Client: The target is a peptidase C39-like domain-containing protein from Erysipelotrichales: MARVLNSYLFPGTSIPSADEPGYHVQTLSPDDHTQDASDTFSRRCVQNIDDGYPVFAAVDLNALYPALAHANHMVIVIGYEKNKDQITSYYIIDPYPPVQDEVHRGLKQFTAQELVRAILVNEEPAYIW
The starting antibody Fv, numbered sequentially along each chain, is: VH: QVHLEESGGGLVKPGGSLRLSCVASGFDENYDGDSWIRQAPGKGLEWLSYISRDGYTISNADSMKGRFTISRDNARSSLYLQVHSLRVEDTAVYYCARSSSDEEDPILSFDHWGQGTLVTVSS VL: QSALTQPPSASGTPGQRVTISCSGSSSNIGGDSVHWYQQLPGTAPKLLIYSNSKRPSGVPDRFSGSRSGTSASLAISGLRSEDEADYYCAAYDFSLNAWVFGTGTKVTVL

Structure prediction before any mutation:
Amino acid sequence: MARVLNSYLFPGTSIPSADEPGYHVQTLSPDDHTQDASDTFSRRCVQNIDDGYPVFAAVDLNALYPALAHANHMVIVIGYEKNKDQITSYYIIDPYPPVQDEVHRGLKQFTAQELVRAILVNEEPAYIW
Amino acid sequence: QVHLEESGGGLVKPGGSLRLSCVASGFDENYDGDSWIRQAPGKGLEWLSYISRDGYTISNADSMKGRFTISRDNARSSLYLQVHSLRVEDTAVYYCARSSSDEEDPILSFDHWGQGTLVTVSS
Amino acid sequence: QSALTQPPSASGTPGQRVTISCSGSSSNIGGDSVHWYQQLPGTAPKLLIYSNSKRPSGVPDRFSGSRSGTSASLAISGLRSEDEADYYCAAYDFSLNAWVFGTGTKVTVL
């Protein structure tokens, strides 16, 4: 996905290094330190969203919606709330129709802990930033 | 065919605490997680709490308001519900139930139920 | 906590068809997938219908389910005395992040 996005947004760019412009892939391990992973994700979300670009997160479907089975799932992070320099929650768009409602469609809000845990417990933990 | 058995119910005074247990036995196919569901005498079913098989995901009904804590111990094939500050309205049969889905529909159902354990809250 | 609305009772004679309605909202039944549970007197509930219309192994095909809009229906054809039980619909409510059950319907076989 990152290469497709970069080819549209930044012609001639594939997967940049972390300090170059364009979309990046971050993979994670289930054994990663949760607070470090949360802090890095938070910083990258603020940077991307403030610049007008979403973050794409691979999450465990069950971790967001306990009524649903475990499955590798993609959500689009489009906003955040923070208190005293700490992100408290994220706004995401979930494109999966069964979790959508008529009032908010795919717009959902999850705490920072909920979303980061959903990434970390996924079978293939990753996000595109 | 999994079998679920609840225990730990009984008579308790208001303000008391109980720890309910559910032990799984028999052949256990791949499943997603387990819940506690209760039924007050002569009333309907009320979902209380869910925990995923691996223990990473916990979801609670708003009615729990921090008085009930679900947990599991997979080494003992056991599910627990710690219940604090019991009130008369908590009098019910408490069921454990196991959840799975089929390949075409990820929305979970309660496929297997225990026989329940009665909690009576009375002075 | 919200509940799905069911008629409190339904009855029929052996061989008849009985239907049970279940009314909810866009955040629960309207979101897809309704399940039905049968509770025989003095026993635990048992999964009867899942994913609107599917039957678990061992449930006879005279039990059928359907969903339309924010409502669901369970039908029992060829009513038998052993079908005398309480029946509950259930759906996940994505606004409440909670399972919600119907108010229950007692089926009586006359």

Consultant: All structures and binding effects discussed here are computed predictions, not measurements.

Client: What does the first round, heavy S52E/S101F, do?

Consultant: It ranks lower than the start, which remains the current lead. Neither design has a reliable placement on the target, so contacts cannot explain the difference.

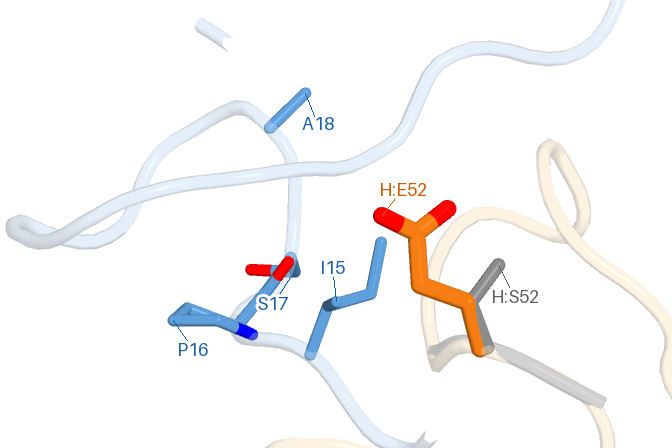
Heavy S52E near target Ile15 to Ala18, with the old binder overlaid on the new pose; old side chains are gray, new ones orange and target residues blue. Here and below, any dashes link polar atoms that lie close in one sampled model; the discussion ignores those that don't recur across predictions.

Client: And heavy P106L, in CDR-H3?

Consultant: It is predicted to be beneficial and becomes the current lead. A defined pose appears, with heavy Leu106 against target Leu61, Ala69 and Tyr96, and a backbone hydrogen bond to Ala69. Leucine probably suits this hydrophobic patch, and it has the backbone NH that proline lacks.

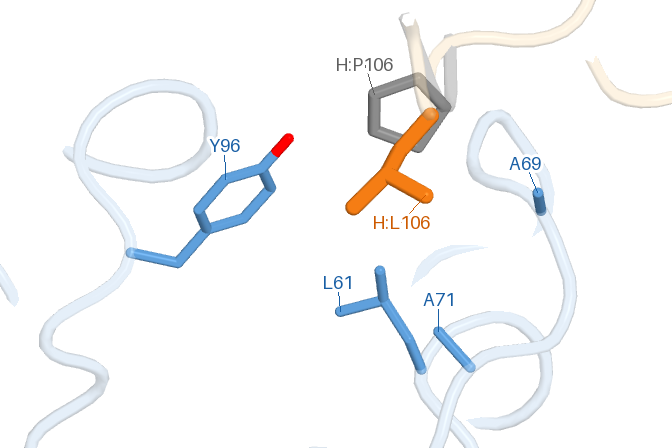
Heavy P106L with target Leu61, Ala69, Ala71 and Tyr96.

Client: What about heavy D32F/T57S with light Y92Q?

Consultant: They come out far behind in the prediction, and the pose becomes uncertain. In the current lead, heavy Asp32 touches target Ala69 and hydrogen-bonds to His70, while heavy Thr57 meets target Ala63 and light Tyr92 meets target Ala67. Any of the edits could be responsible.

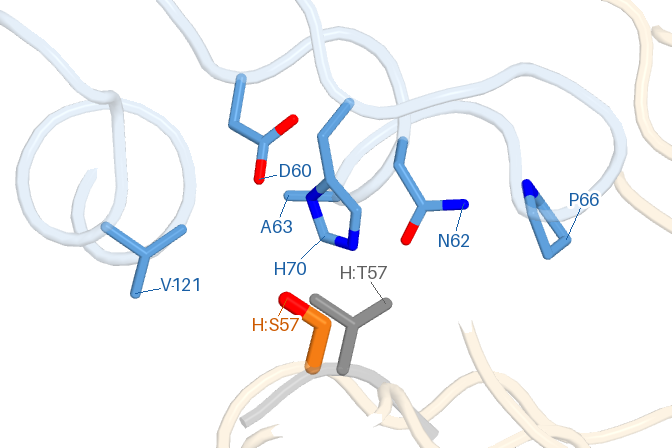
Heavy T57S with target Asn62, Ala63 and Pro66.

Client: How do heavy D32N/T57R and light F94S fare?

Consultant: They rank far lower, again without a dependable pose. Heavy position 32 loses its charge, heavy 57 gains bulk, and light 94 gives up the ring that lay against target Val99. Their effects cannot be separated.

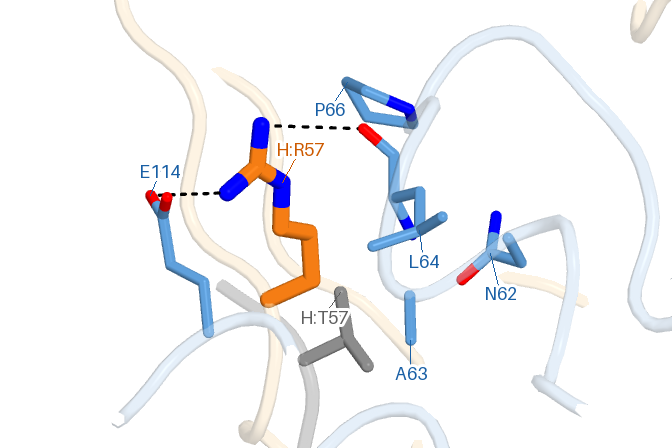
Heavy T57R with target Asn62, Ala63 and Pro66.

Client: Heavy L106F/I107N?

Consultant: The pair is predicted to be harmful, leaving the placement unresolved. Phenylalanine may be too bulky for the site heavy Leu106 fills, or asparagine too polar to replace heavy Ile107 against target Leu68.

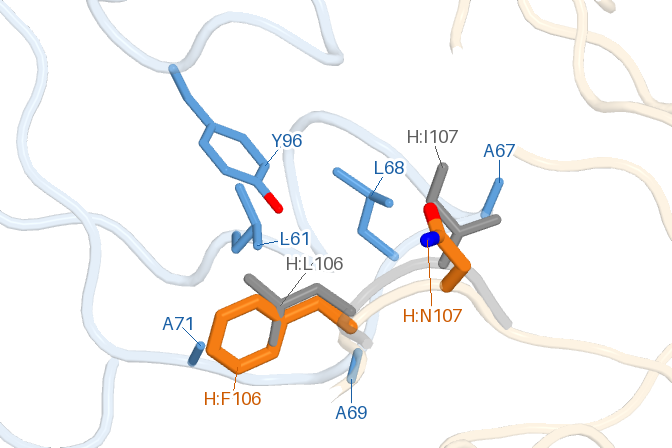
Heavy L106F/I107N with target Leu61, Leu68, Ala69 and Tyr96.

Client: What happens with heavy D32K alone?

Consultant: It is predicted to be strongly deleterious, and no clear pose survives. Aspartate can accept hydrogen bonds from both the backbone and side chain of target His70. Lysine's positive, hydrogen-donating tip presumably cannot take over that role.

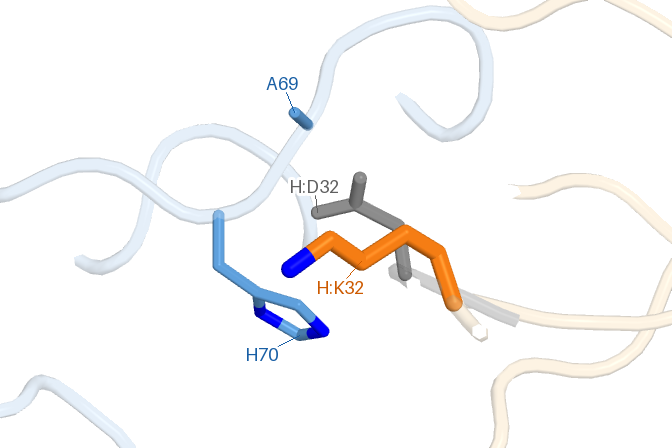
Heavy D32K with target Ala69 and His70.

Client: And heavy T57I, in CDR-H2?

Consultant: That ranks far lower, with no trustworthy placement. Threonine's hydroxyl or small size may matter, though its contact with target Ala63 hardly explains so large a drop.

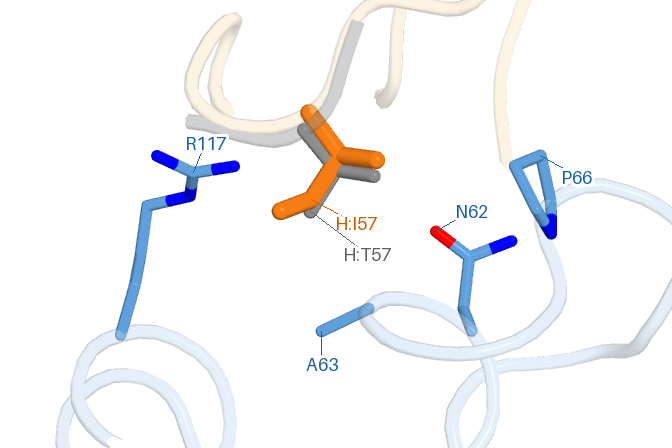
Heavy T57I with target Asn62, Ala63, Pro66 and Arg117.

Client: Heavy S52R, in the same loop?

Consultant: It comes out far behind in the prediction, without a settled pose. Heavy Ser52 only grazes target Asn62 and His70, so arginine probably introduces crowding more than it removes anything useful.

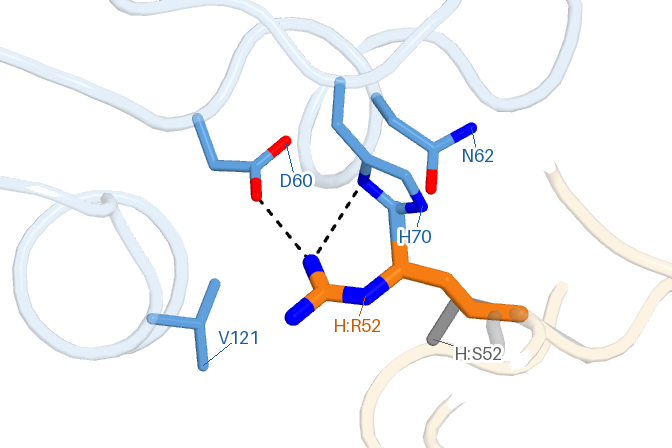
Heavy S52R with target Asp60, Asn62 and His70.

Client: What does heavy I107E do?

Consultant: It is predicted to be deleterious. Glutamate still lies against target Leu68, but a charge is probably a poor partner for that hydrophobic side chain. Heavy Asp32 also trades a side-chain hydrogen bond to target His70 for backbone bonding and packing.

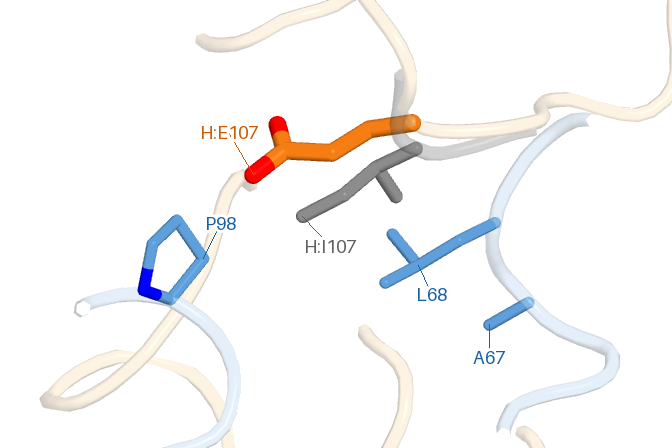
Heavy I107E with target Ala67, Leu68 and Pro98.

Client: Heavy L106T with light G31A?

Consultant: This round ranks lower. Heavy Thr106 keeps the backbone bond to target Ala69 and hydrogen-bonds to Tyr96, but loses leucine's packing. Light Ala31 makes fuller contact with target Pro98, while CDR-H2 loses packing against target Asn62, Ala63 and Val121. The new contacts apparently do not compensate.

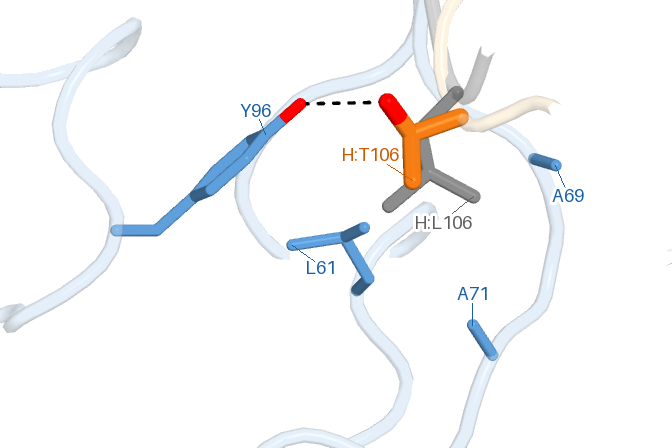
Heavy L106T with target Leu61, Ala69 and Tyr96.

Client: And heavy L106N by itself?

Consultant: It is predicted to be harmful, and the pose is no longer defined. Asparagine is near leucine in size but polar, suggesting that the patch at target Leu61 and Tyr96 needs a hydrophobic partner.

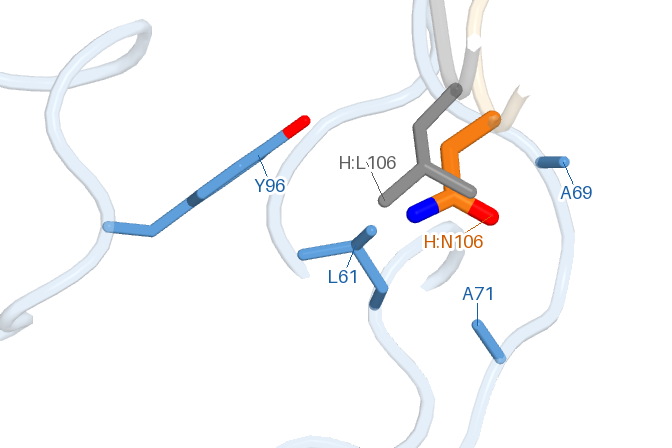
Heavy L106N with target Leu61, Ala69 and Tyr96.

Client: What about heavy D32E with light G31I/Y92W?

Consultant: They come out ahead in the prediction and join the current lead. Heavy Glu32 preserves aspartate's contacts with target Ala69 and His70. Light Ile31 reaches target Val99, Gln100 and Asp101, where glycine only brushed Pro98. Light Trp92 covers target Pro66 as well as Ala67. Broader packing may explain the gain, but no edit is isolated.

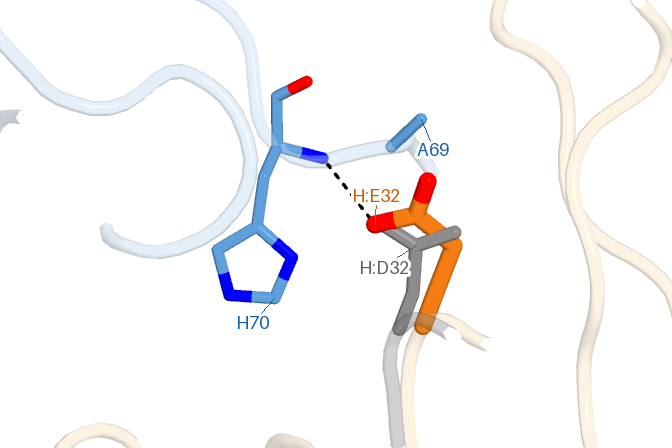
Heavy D32E with target Ala69 and His70.

Client: Heavy S52N/S59F with light D32W?

Consultant: The set ranks far lower, and its placement is unreliable. Heavy Ser59 sat against target Pro66, heavy Ser52 skimmed target Asn62 and His70, and light Asp32 skimmed target Ala67 and Pro98. Every replacement is larger, so crowding is plausible.

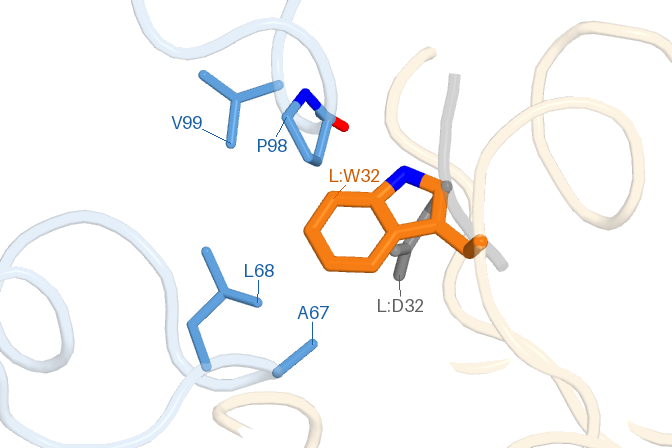
Light D32W with target Ala67, Leu68, Pro98 and Val99.

Client: How does heavy R53D/S101K fare?

Consultant: It is predicted to be helpful, and both edits carry forward. Heavy Asp53 hydrogen-bonds to target His70, which arginine merely rested against. Heavy Lys101 lies along target Ala69, which serine scarcely reached, and bonds to the His70 backbone. Heavy Thr57 gains a bond to target Asn62. These gains seem to outweigh heavy Glu32 losing its bond to the His70 side chain, heavy Leu106 losing its Ala69 packing, and heavy Asp54 nearing the like-charged target Asp60.

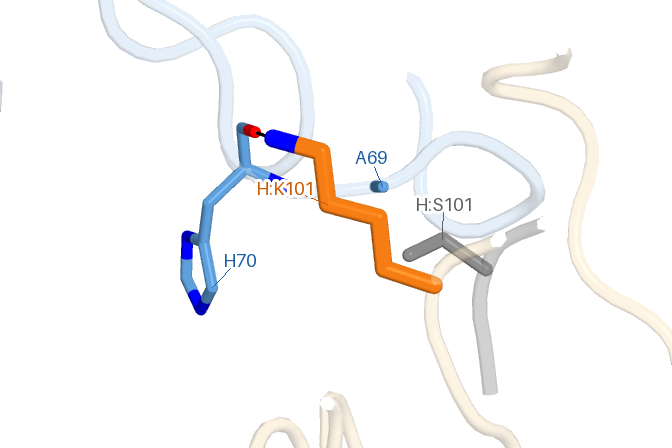
Heavy S101K with target Ala69 and His70.

Client: And heavy S52R/I107T/L108I?

Consultant: They come out far behind in the prediction, even though heavy Arg52 forms a salt bridge with target Asp60 and bonds to Asn62. Heavy Ile108 keeps leucine's contacts, but heavy Thr107 loses target Ala67, and heavy Tyr50 loses target Asn62 and Pro66. Arginine may disturb its neighbors, consistent with its result alone.

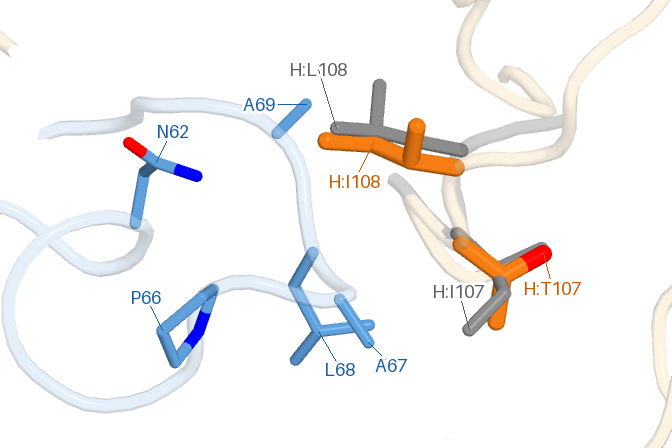
Heavy I107T/L108I with target Ala67, Leu68 and Ala69.

Client: Heavy D53S/D54N with light I31P?

Consultant: The combination is predicted to be very harmful. Heavy Asn54 removes the like-charge pairing with target Asp60, but heavy Ser53 loses the bond to target His70, and light Pro31 only skims target Asp101, where isoleucine nestled. Heavy Thr57 also lets go of target Asn62 and Pro66. Together, those losses probably dominate.

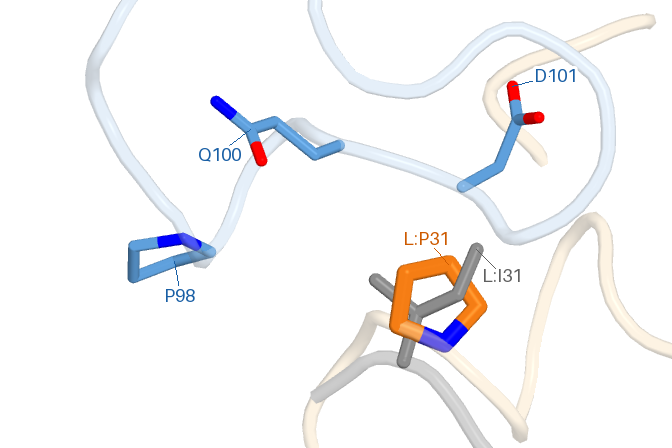
Light I31P with target Pro98, Gln100 and Asp101.

Client: What does heavy S109T do?

Consultant: It ranks lower. Neither residue steadily contacts the target, so the effect may be indirect, through the shape of CDR-H3: heavy Leu106 regains packing with target Ala69, while heavy Ile107 loses target Ala67.

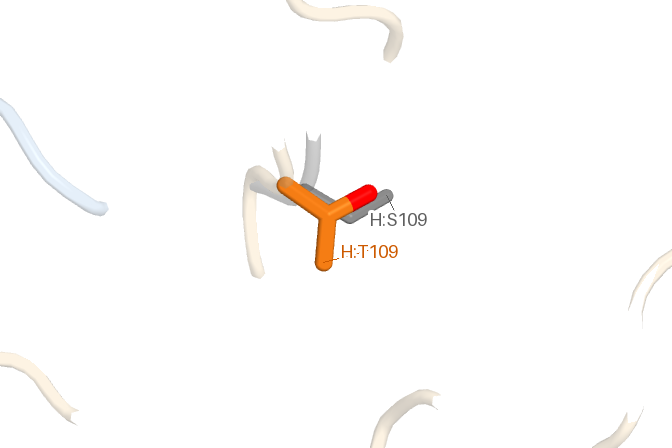
Heavy S109T, with no target residue close enough to draw.

Client: Which design is best overall?

Consultant: The one carrying heavy D32E/R53D/S101K/P106L and light G31I/Y92W. It ranks far higher than the start, with a moderately confident predicted interface: VH: QVHLEESGGGLVKPGGSLRLSCVASGFDENYEGDSWIRQAPGKGLEWLSYISDDGYTISNADSMKGRFTISRDNARSSLYLQVHSLRVEDTAVYYCARSSKDEEDLILSFDHWGQGTLVTVSS VL: QSALTQPPSASGTPGQRVTISCSGSSSNIGIDSVHWYQQLPGTAPKLLIYSNSKRPSGVPDRFSGSRSGTSASLAISGLRSEDEADYYCAAWDFSLNAWVFGTGTKVTVL

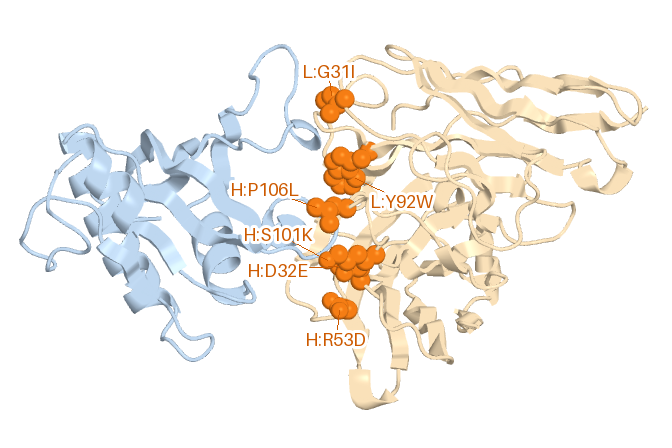
The final complex, with the target pale blue, the binder pale orange and changed side chains as orange spheres.

Client: What does this target want from a binder?

Consultant: The predictions favor a hydrophobic CDR-H3 stretch along the target loop from Pro66 to Ala71. Heavy Leu106 meets target Leu61 and Ala71, heavy Ile107 and Leu108 cover target Ala67 and Leu68, and backbone bonds tie the stretch to target Ala67 and Ala69. Around target His70, they favor hydrogen-bonding partners: acids at heavy 32 and 53, and lysine at heavy 101.

In CDR-H2, Tyr50 and Thr57 bond to target Asn62, and Tyr56 rests on target Arg117 and Val121. The light chain adds nonpolar bulk, with Trp92 on target Pro66 and Ala67, Trp99 on Ala67, Phe94 on Val99 and Ile31 on Asp101.

The predictions disfavor proline at heavy 106, polar residues at heavy 106 or 107, lysine at heavy 32, and enlarging heavy Ser52, Thr57 or Ser109. They also suggest that a new salt bridge is not worth losing the surrounding contacts.